# A minibinder against a Mesotoga AraC effector-binding domain

The binding site on this AraC effector-binding domain-containing protein from Mesotoga poses a mixed chemical problem. Acidic side chains lie among aromatic and aliphatic patches, so a binder must bury nonpolar surface while accommodating carboxylates and exposed backbone. All structures here are computed, and every change in binding is a prediction rather than a measurement.

Target sequence: MEPKIIHKSAFKVIGLKYYGNDPANNCPKLWRDLMERHTEIENVISAKESYGLMCTGEEDFIDGKFDYIASLAVSTLRIIPEGMVGAEVPEATYAVFTHTGKLDSLQNTYEYIHAKWFQNFEYEPIVLNEFELYDKRFTGEEDSEFDIYIPIEKKQ

Starting sequence of the 93-residue minibinder: GWLLRYYYRFKALPQQQLRKIKRLIDNNGLGDRFGEKYDALKAKVEELLAEVRAFLDANPDDAEAVKAFVSGTAKEIHVLVKALRDEVEDAIN

A model of the two together, with the target as the first chain:
Amino acid sequence: MEPKIIHKSAFKVIGLKYYGNDPANNCPKLWRDLMERHTEIENVISAKESYGLMCTGEEDFIDGKFDYIASLAVSTLRIIPEGMVGAEVPEATYAVFTHTGKLDSLQNTYEYIHAKWFQNFEYEPIVLNEFELYDKRFTGEEDSEFDIYIPIEKKQ
Amino acid sequence: GWLLRYYYRFKALPQQQLRKIKRLIDNNGLGDRFGEKYDALKAKVEELLAEVRAFLDANPDDAEAVKAFVSGTAKEIHVLVKALRDEVEDAIN
């Protein structure tokens, strides 16, 4: 599997944040809650695309916490619905991988990305907002697809 | 997996911090002063990251134990990285 290298301008998202120690049991609910409330989000750039942002940083690792946002891309952060958050994803270059199949095989995709591809490539991952991009290809079936965006920089 | 994603993001963080410290040293001509300290820090961090991966591989389904091991390692790495970063920044100022 060869990734695409994509440069992407900064963009804004609004959605629901999970901050806790049990994402496996809580992030599916986070996504369901977003789907129930998505029409409250104004100024959506594309209603058919959604973003799962992994925002976990150093302090969160120390506290044993995950920081995750289920969201839609928006043109402005001026109007944030009650109980939602806004965030800006900075401009970055990404290695973009496509996961094919059911979610229970996702572990294999992440192992390939980090253990195989990055080992022998001219780029290194960096800690910004890595994310999943879900669109009409995501069905939950065996041929379901979504993209994984890993922010990167060239090796020195 | 959430634990594998967590590990790889955890691993990337100190590696990125080390690259930033290395650039500060190089861009300010401080290699003679800090080169050996940097090399020692990088080697220690790589050892600690490898220990976390070994723990994850031995305990792939124990989310609590893996998170606790990552937390303890993150604390140790934070102290080590901050110490060298502060010395380098003081030398620049």

The binder's first helix supplies most of the modelled interface. Its third helix lies against the target around F61 and I62, and its second contributes a salt bridge. Each mutant is made from the running best, initially the starting design, and compared with it.

## The acidic side chains

With R to E at position 19 and R to S at position 53 in place, predicted binding falls sharply. Binder R19, in the first helix, forms salt bridges with target E124 and E153, while R53, in the second, pairs with target E111. The mutant cannot be placed reliably, so its contacts are unknown. Putting a carboxylate among acids and removing another ion pair could both be costly, but the effects cannot be separated.

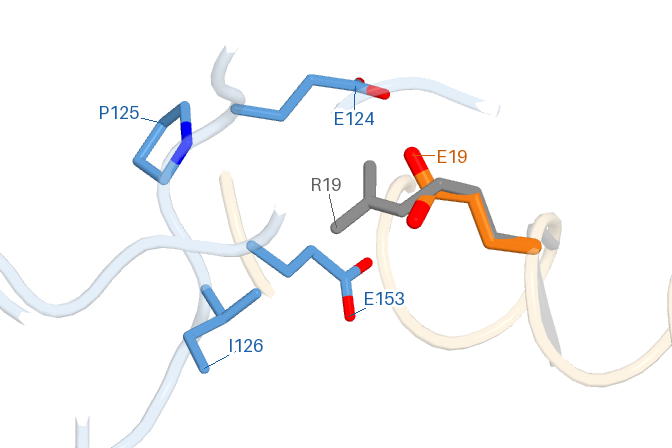
R to E at position 19 near target E124 and E153, with the mutant laid onto the earlier pose, the old side chain gray, the new one orange and target residues blue. The close-ups each come from a single predicted structure, whose polar contacts are dashed; the text counts only contacts that most of the models share.

The binder is next changed by R to H at position 5, and the predicted result is impaired binding. This first-helix arginine makes a salt bridge with target E132 and a hydrogen bond to Y110. Histidine touches target M54 and Y110 and hydrogen-bonds to E130 instead. Shorter and mostly neutral, it appears to be a poor substitute for a charge that reaches E132.

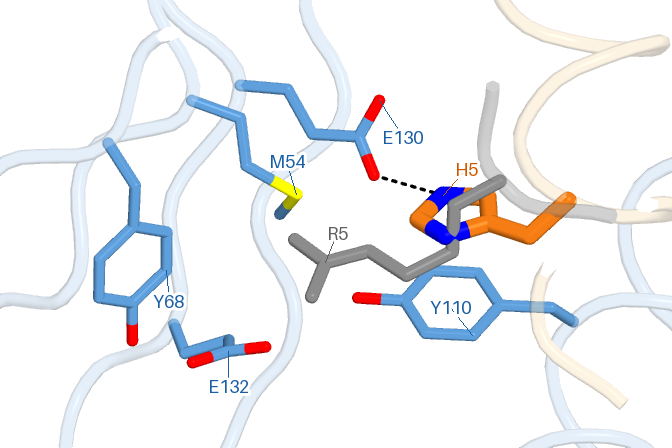
R to H at position 5, with target M54, Y110, E130 and E132.

## The surface around target D22 and A24

With A to S at position 63, affinity is expected to increase. The alanine, in the third helix, has no persistent partner, whereas serine meets target D22, plausibly a good neighbour for a small hydroxyl group. Elsewhere, binder W2 gains contact with target P28 and W31, and binder L3 with A24, although R5 loses touch with Y110. The benefit may therefore not be wholly local. This mutant becomes the running best.

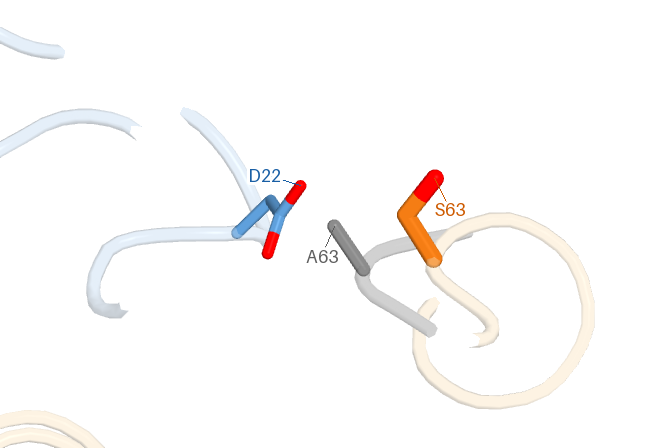
A to S at position 63 beside target D22, with the old binder laid onto the new pose.

The predicted outcome of L to Y at position 3 is a loss of binding. Leucine, near the start of the first helix, rests against target A24, but tyrosine finds no lasting contact, and binder L4 also leaves target L106. The larger, more polar ring may fit this small nonpolar surface poorly. Leucine is retained.

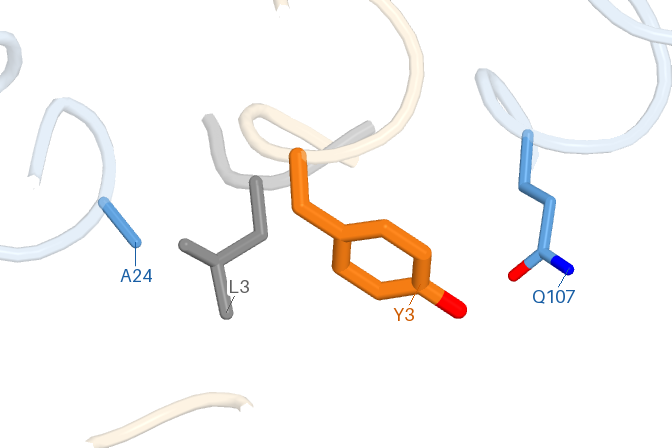
L to Y at position 3, with target A24 and Q107.

## The target loops at V127 and G64

When Q to M at position 16 and V to L at position 70 are included, the binder is predicted to fall far short of the running best. Binder Q16, in the first helix, hydrogen-bonds to the backbone of target V127. Methionine lies against I126 and V127 but cannot replace that bond. In the third helix, V70 touches target G64, a contact that leucine does not keep. Either loss could be responsible, and neither change is kept.

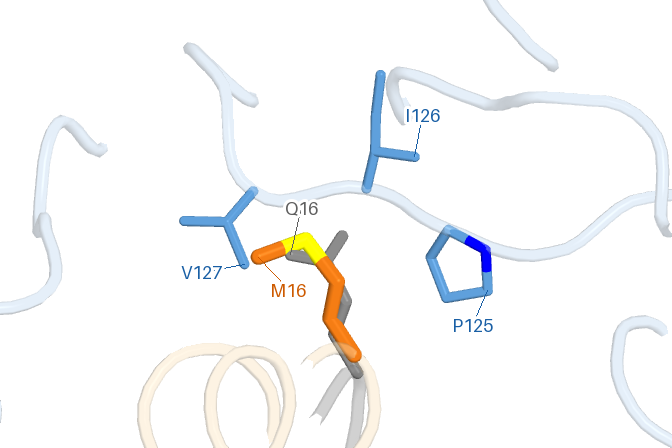
Q to M at position 16, with target P125, I126 and V127.

## The pocket beside target F66

On computation, M in place of W at position 2 seems to hurt binding severely. The binder's tryptophan, at the start of the first helix, nestles among target P23, A24, C27, P28, W31, F66 and Y68. Methionine retains only F66. Nonpolar character alone is apparently insufficient, and the pocket seems to need the breadth of the indole ring.

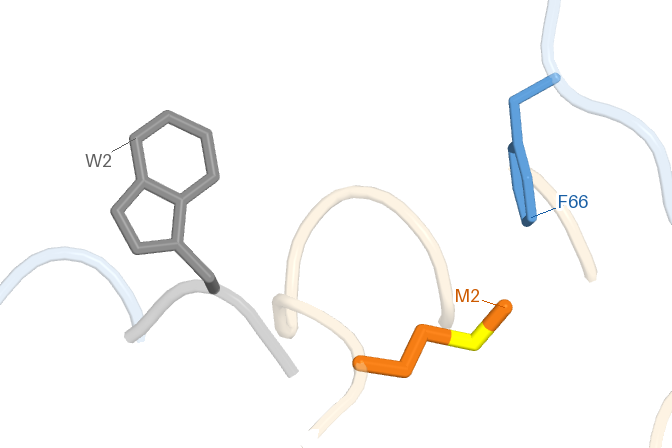
W to M at position 2 beside target F66, with the old binder laid onto the new pose.

With W to D at position 2, predicted binding also drops steeply, and no trustworthy arrangement of the complex emerges. Aspartate would leave much of the same pocket empty and bring a charge into largely nonpolar surroundings. This inference agrees with the methionine result, and tryptophan stays.

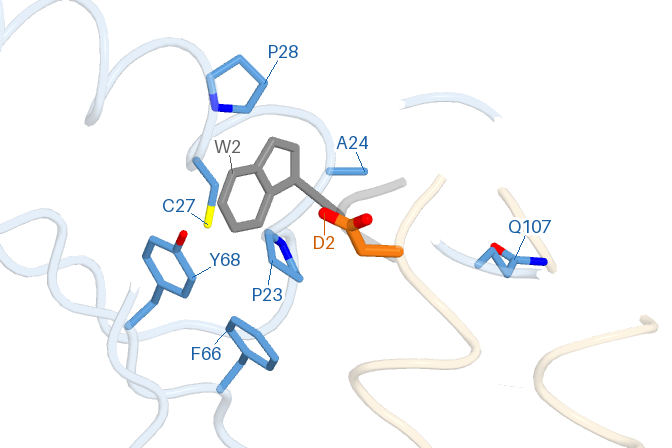
W to D at position 2, with target P23, A24, C27, P28, F66 and Y68.

## The target segment from D63 to F66

Changing K to Q at position 67 and E to M at position 89 enhances predicted binding. Binder K67, in the third helix, touches target N21 but sits near the like charge of target K65. Glutamine removes that repulsion, hydrogen-bonds to N21 and the backbone of D63, and lies along G64 and K65. Position 89, later in the same helix, has no regular target contact as either residue. The contacts point to position 67, though the pairing prevents firm attribution. Both changes are carried forward.

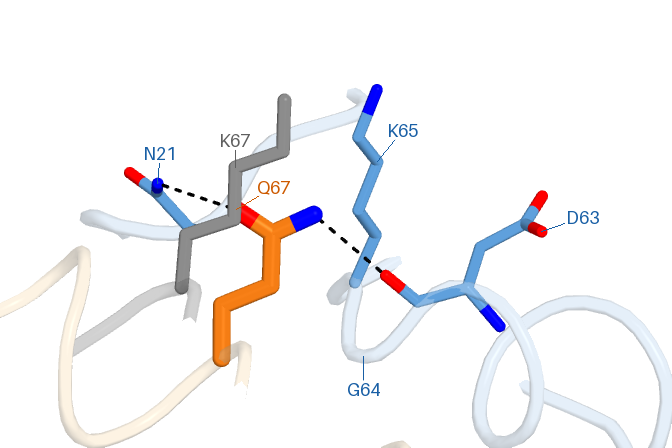
K to Q at position 67, with target N21, D63, G64 and K65.

On going from Q to M at position 67, computed affinity increases again. Methionine gives up glutamine's hydrogen bonds, keeps contact with target N21, G64 and K65, and extends to F66. Nearby, binder S63 gains a hydrogen bond to the backbone of target N21. Taken together, the variants suggest that position 67 suits an uncharged side chain, with nonpolar packing worth more than its own hydrogen bonds. This mutant is the new running best.

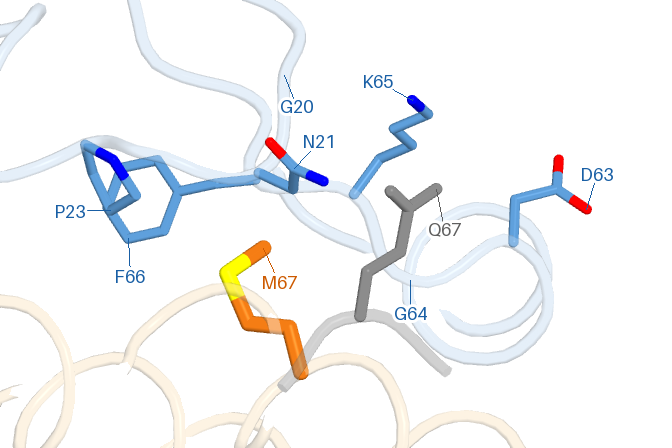
Q to M at position 67, with target N21, G64, K65 and F66.

## The face around target Y110

The outcome of R to Y at position 5 together with R to H at position 23 is a large predicted loss of binding. Tyrosine contacts target M54, F66, Y110 and E130, hydrogen-bonding to the last, but forfeits the salt bridge to E132. Farther along the first helix, histidine loses the ion pair that binder R23 makes with target E153. Added packing does not seem to compensate for the missing charges, although their separate costs are unknown.

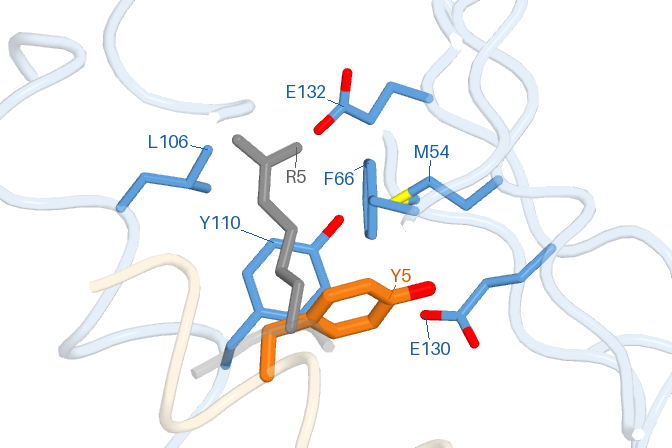
R to Y at position 5, with target M54, F66, Y110, E130 and E132.

With G to M at position 1 and K to Q at position 11 included, the binder is predicted to track the running best closely. The terminal glycine only grazes target Q107, while methionine reaches L106 and Y110. Position 11, in the first helix, stays clear of the target as either residue. The pair is not adopted.

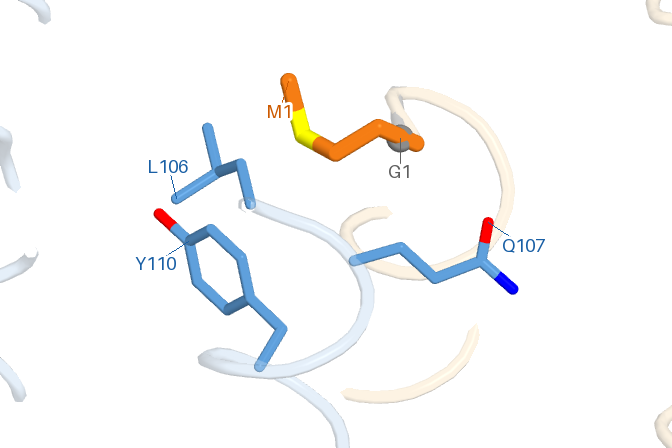
G to M at position 1, with target L106, Q107 and Y110.

Taken alone, G to M at position 1 seems neutral for predicted binding. Methionine touches target L106, Q107 and Y110, and binder R5 regains its hydrogen bond to Y110, as it does in the double mutant. These added contacts do not explain the unchanged result, though ordering a flexible terminus may offset them. Glycine remains.

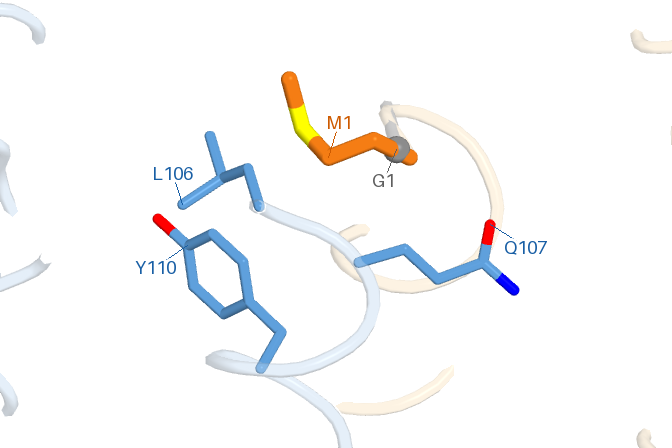
G to M at position 1 as a single change, with target L106, Q107 and Y110.

With R to N at position 5 and L to A at position 13 in place, predicted binding falls markedly. Asparagine keeps target Y110 and, like histidine and tyrosine, exchanges the E132 salt bridge for a hydrogen bond to E130. Binder L13, midway along the first helix, lies against target E58 and V127, whereas alanine scarcely reaches V127. Binder R9 also loses its hydrogen bonds to the backbone of target M54 and T56. Both changes may contribute.

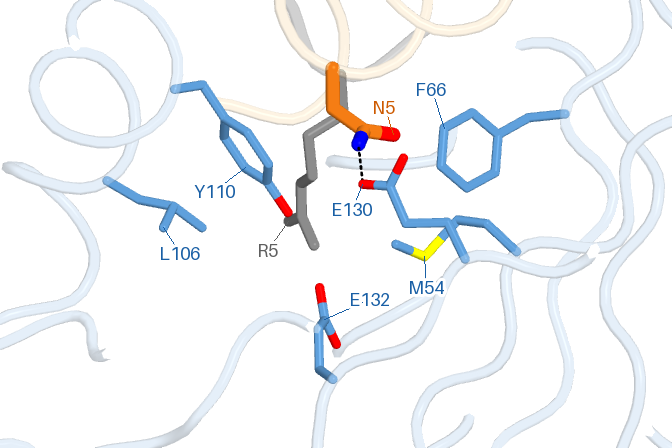
R to N at position 5, with target Y110, E130 and E132.

## The contacts at target H114 and I62

The binder is then changed by Y to W at position 8 and E to P at position 64, and severe impairment is predicted. Binder Y8, in the first helix, hydrogen-bonds to target E111 and rests against H114, while binder E64 merely brushes target N21. The mutant's placement is too uncertain to assign contacts. Tryptophan lacks the hydroxyl and is bulkier, and proline could distort the third helix, so the cause is unresolved.

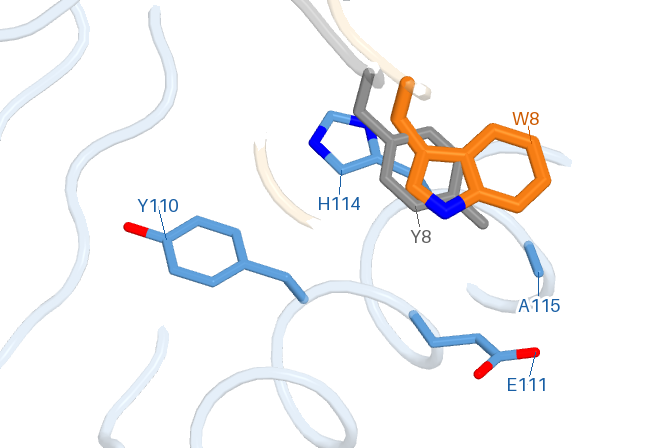
Y to W at position 8, with target E111 and H114.

With K to R at position 75, affinity is expected to stay about level. Both side chains extend from the third helix to touch target I62. Arginine adds a hydrogen bond to that residue's backbone, while binder S63 loses one to target D22, so the effects may cancel. Lysine is retained.

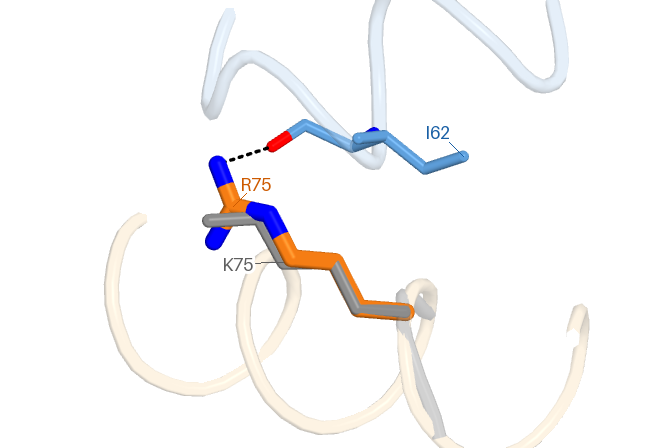
K to R at position 75 beside target I62.

## The resulting design

The best design overall carries A to S at position 63, K to M at position 67 (by way of Q) and E to M at position 89. It is predicted to bind far better than the starting design, and its interface is modelled with confidence.

Final sequence: GWLLRYYYRFKALPQQQLRKIKRLIDNNGLGDRFGEKYDALKAKVEELLAEVRAFLDANPDDSEAVMAFVSGTAKEIHVLVKALRDEVMDAIN

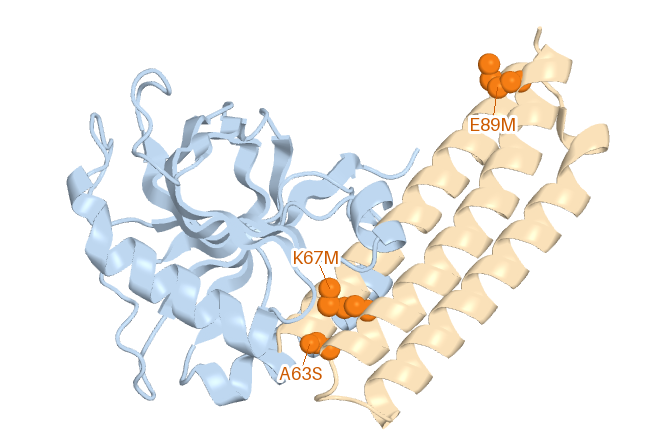
The final complex, with the target pale blue, the binder pale orange and the side chains that differ from the start as orange spheres.

## What the target wants from a binder

The predictions favor a first helix anchored by a broad aromatic side chain, W2, in the pocket around target F66 and Y68, and by R5 reaching target E132. They also prefer leucine to tyrosine at position 3. In the third helix, they favor a small polar S63 beside target D22 and an uncharged, nonpolar M67 against target G64, K65 and F66. The contribution of M89 is not established.

Evidence from paired changes is less specific. It supports keeping binder R19, R23 and R53 opposite target glutamates, Y8 and Q16 as hydrogen-bond partners, and aliphatic L13 and V70. Binder R9, which bonds to target backbone, and Y6 and F10, which cover target F61, are prominent in the models but were not varied.

The predictions argue against shrinking or charging position 2, placing a positive charge near target K65, and trading salt bridges for neutral contacts. Extra contacts at binder positions 1 and 75 bring no evident predicted benefit.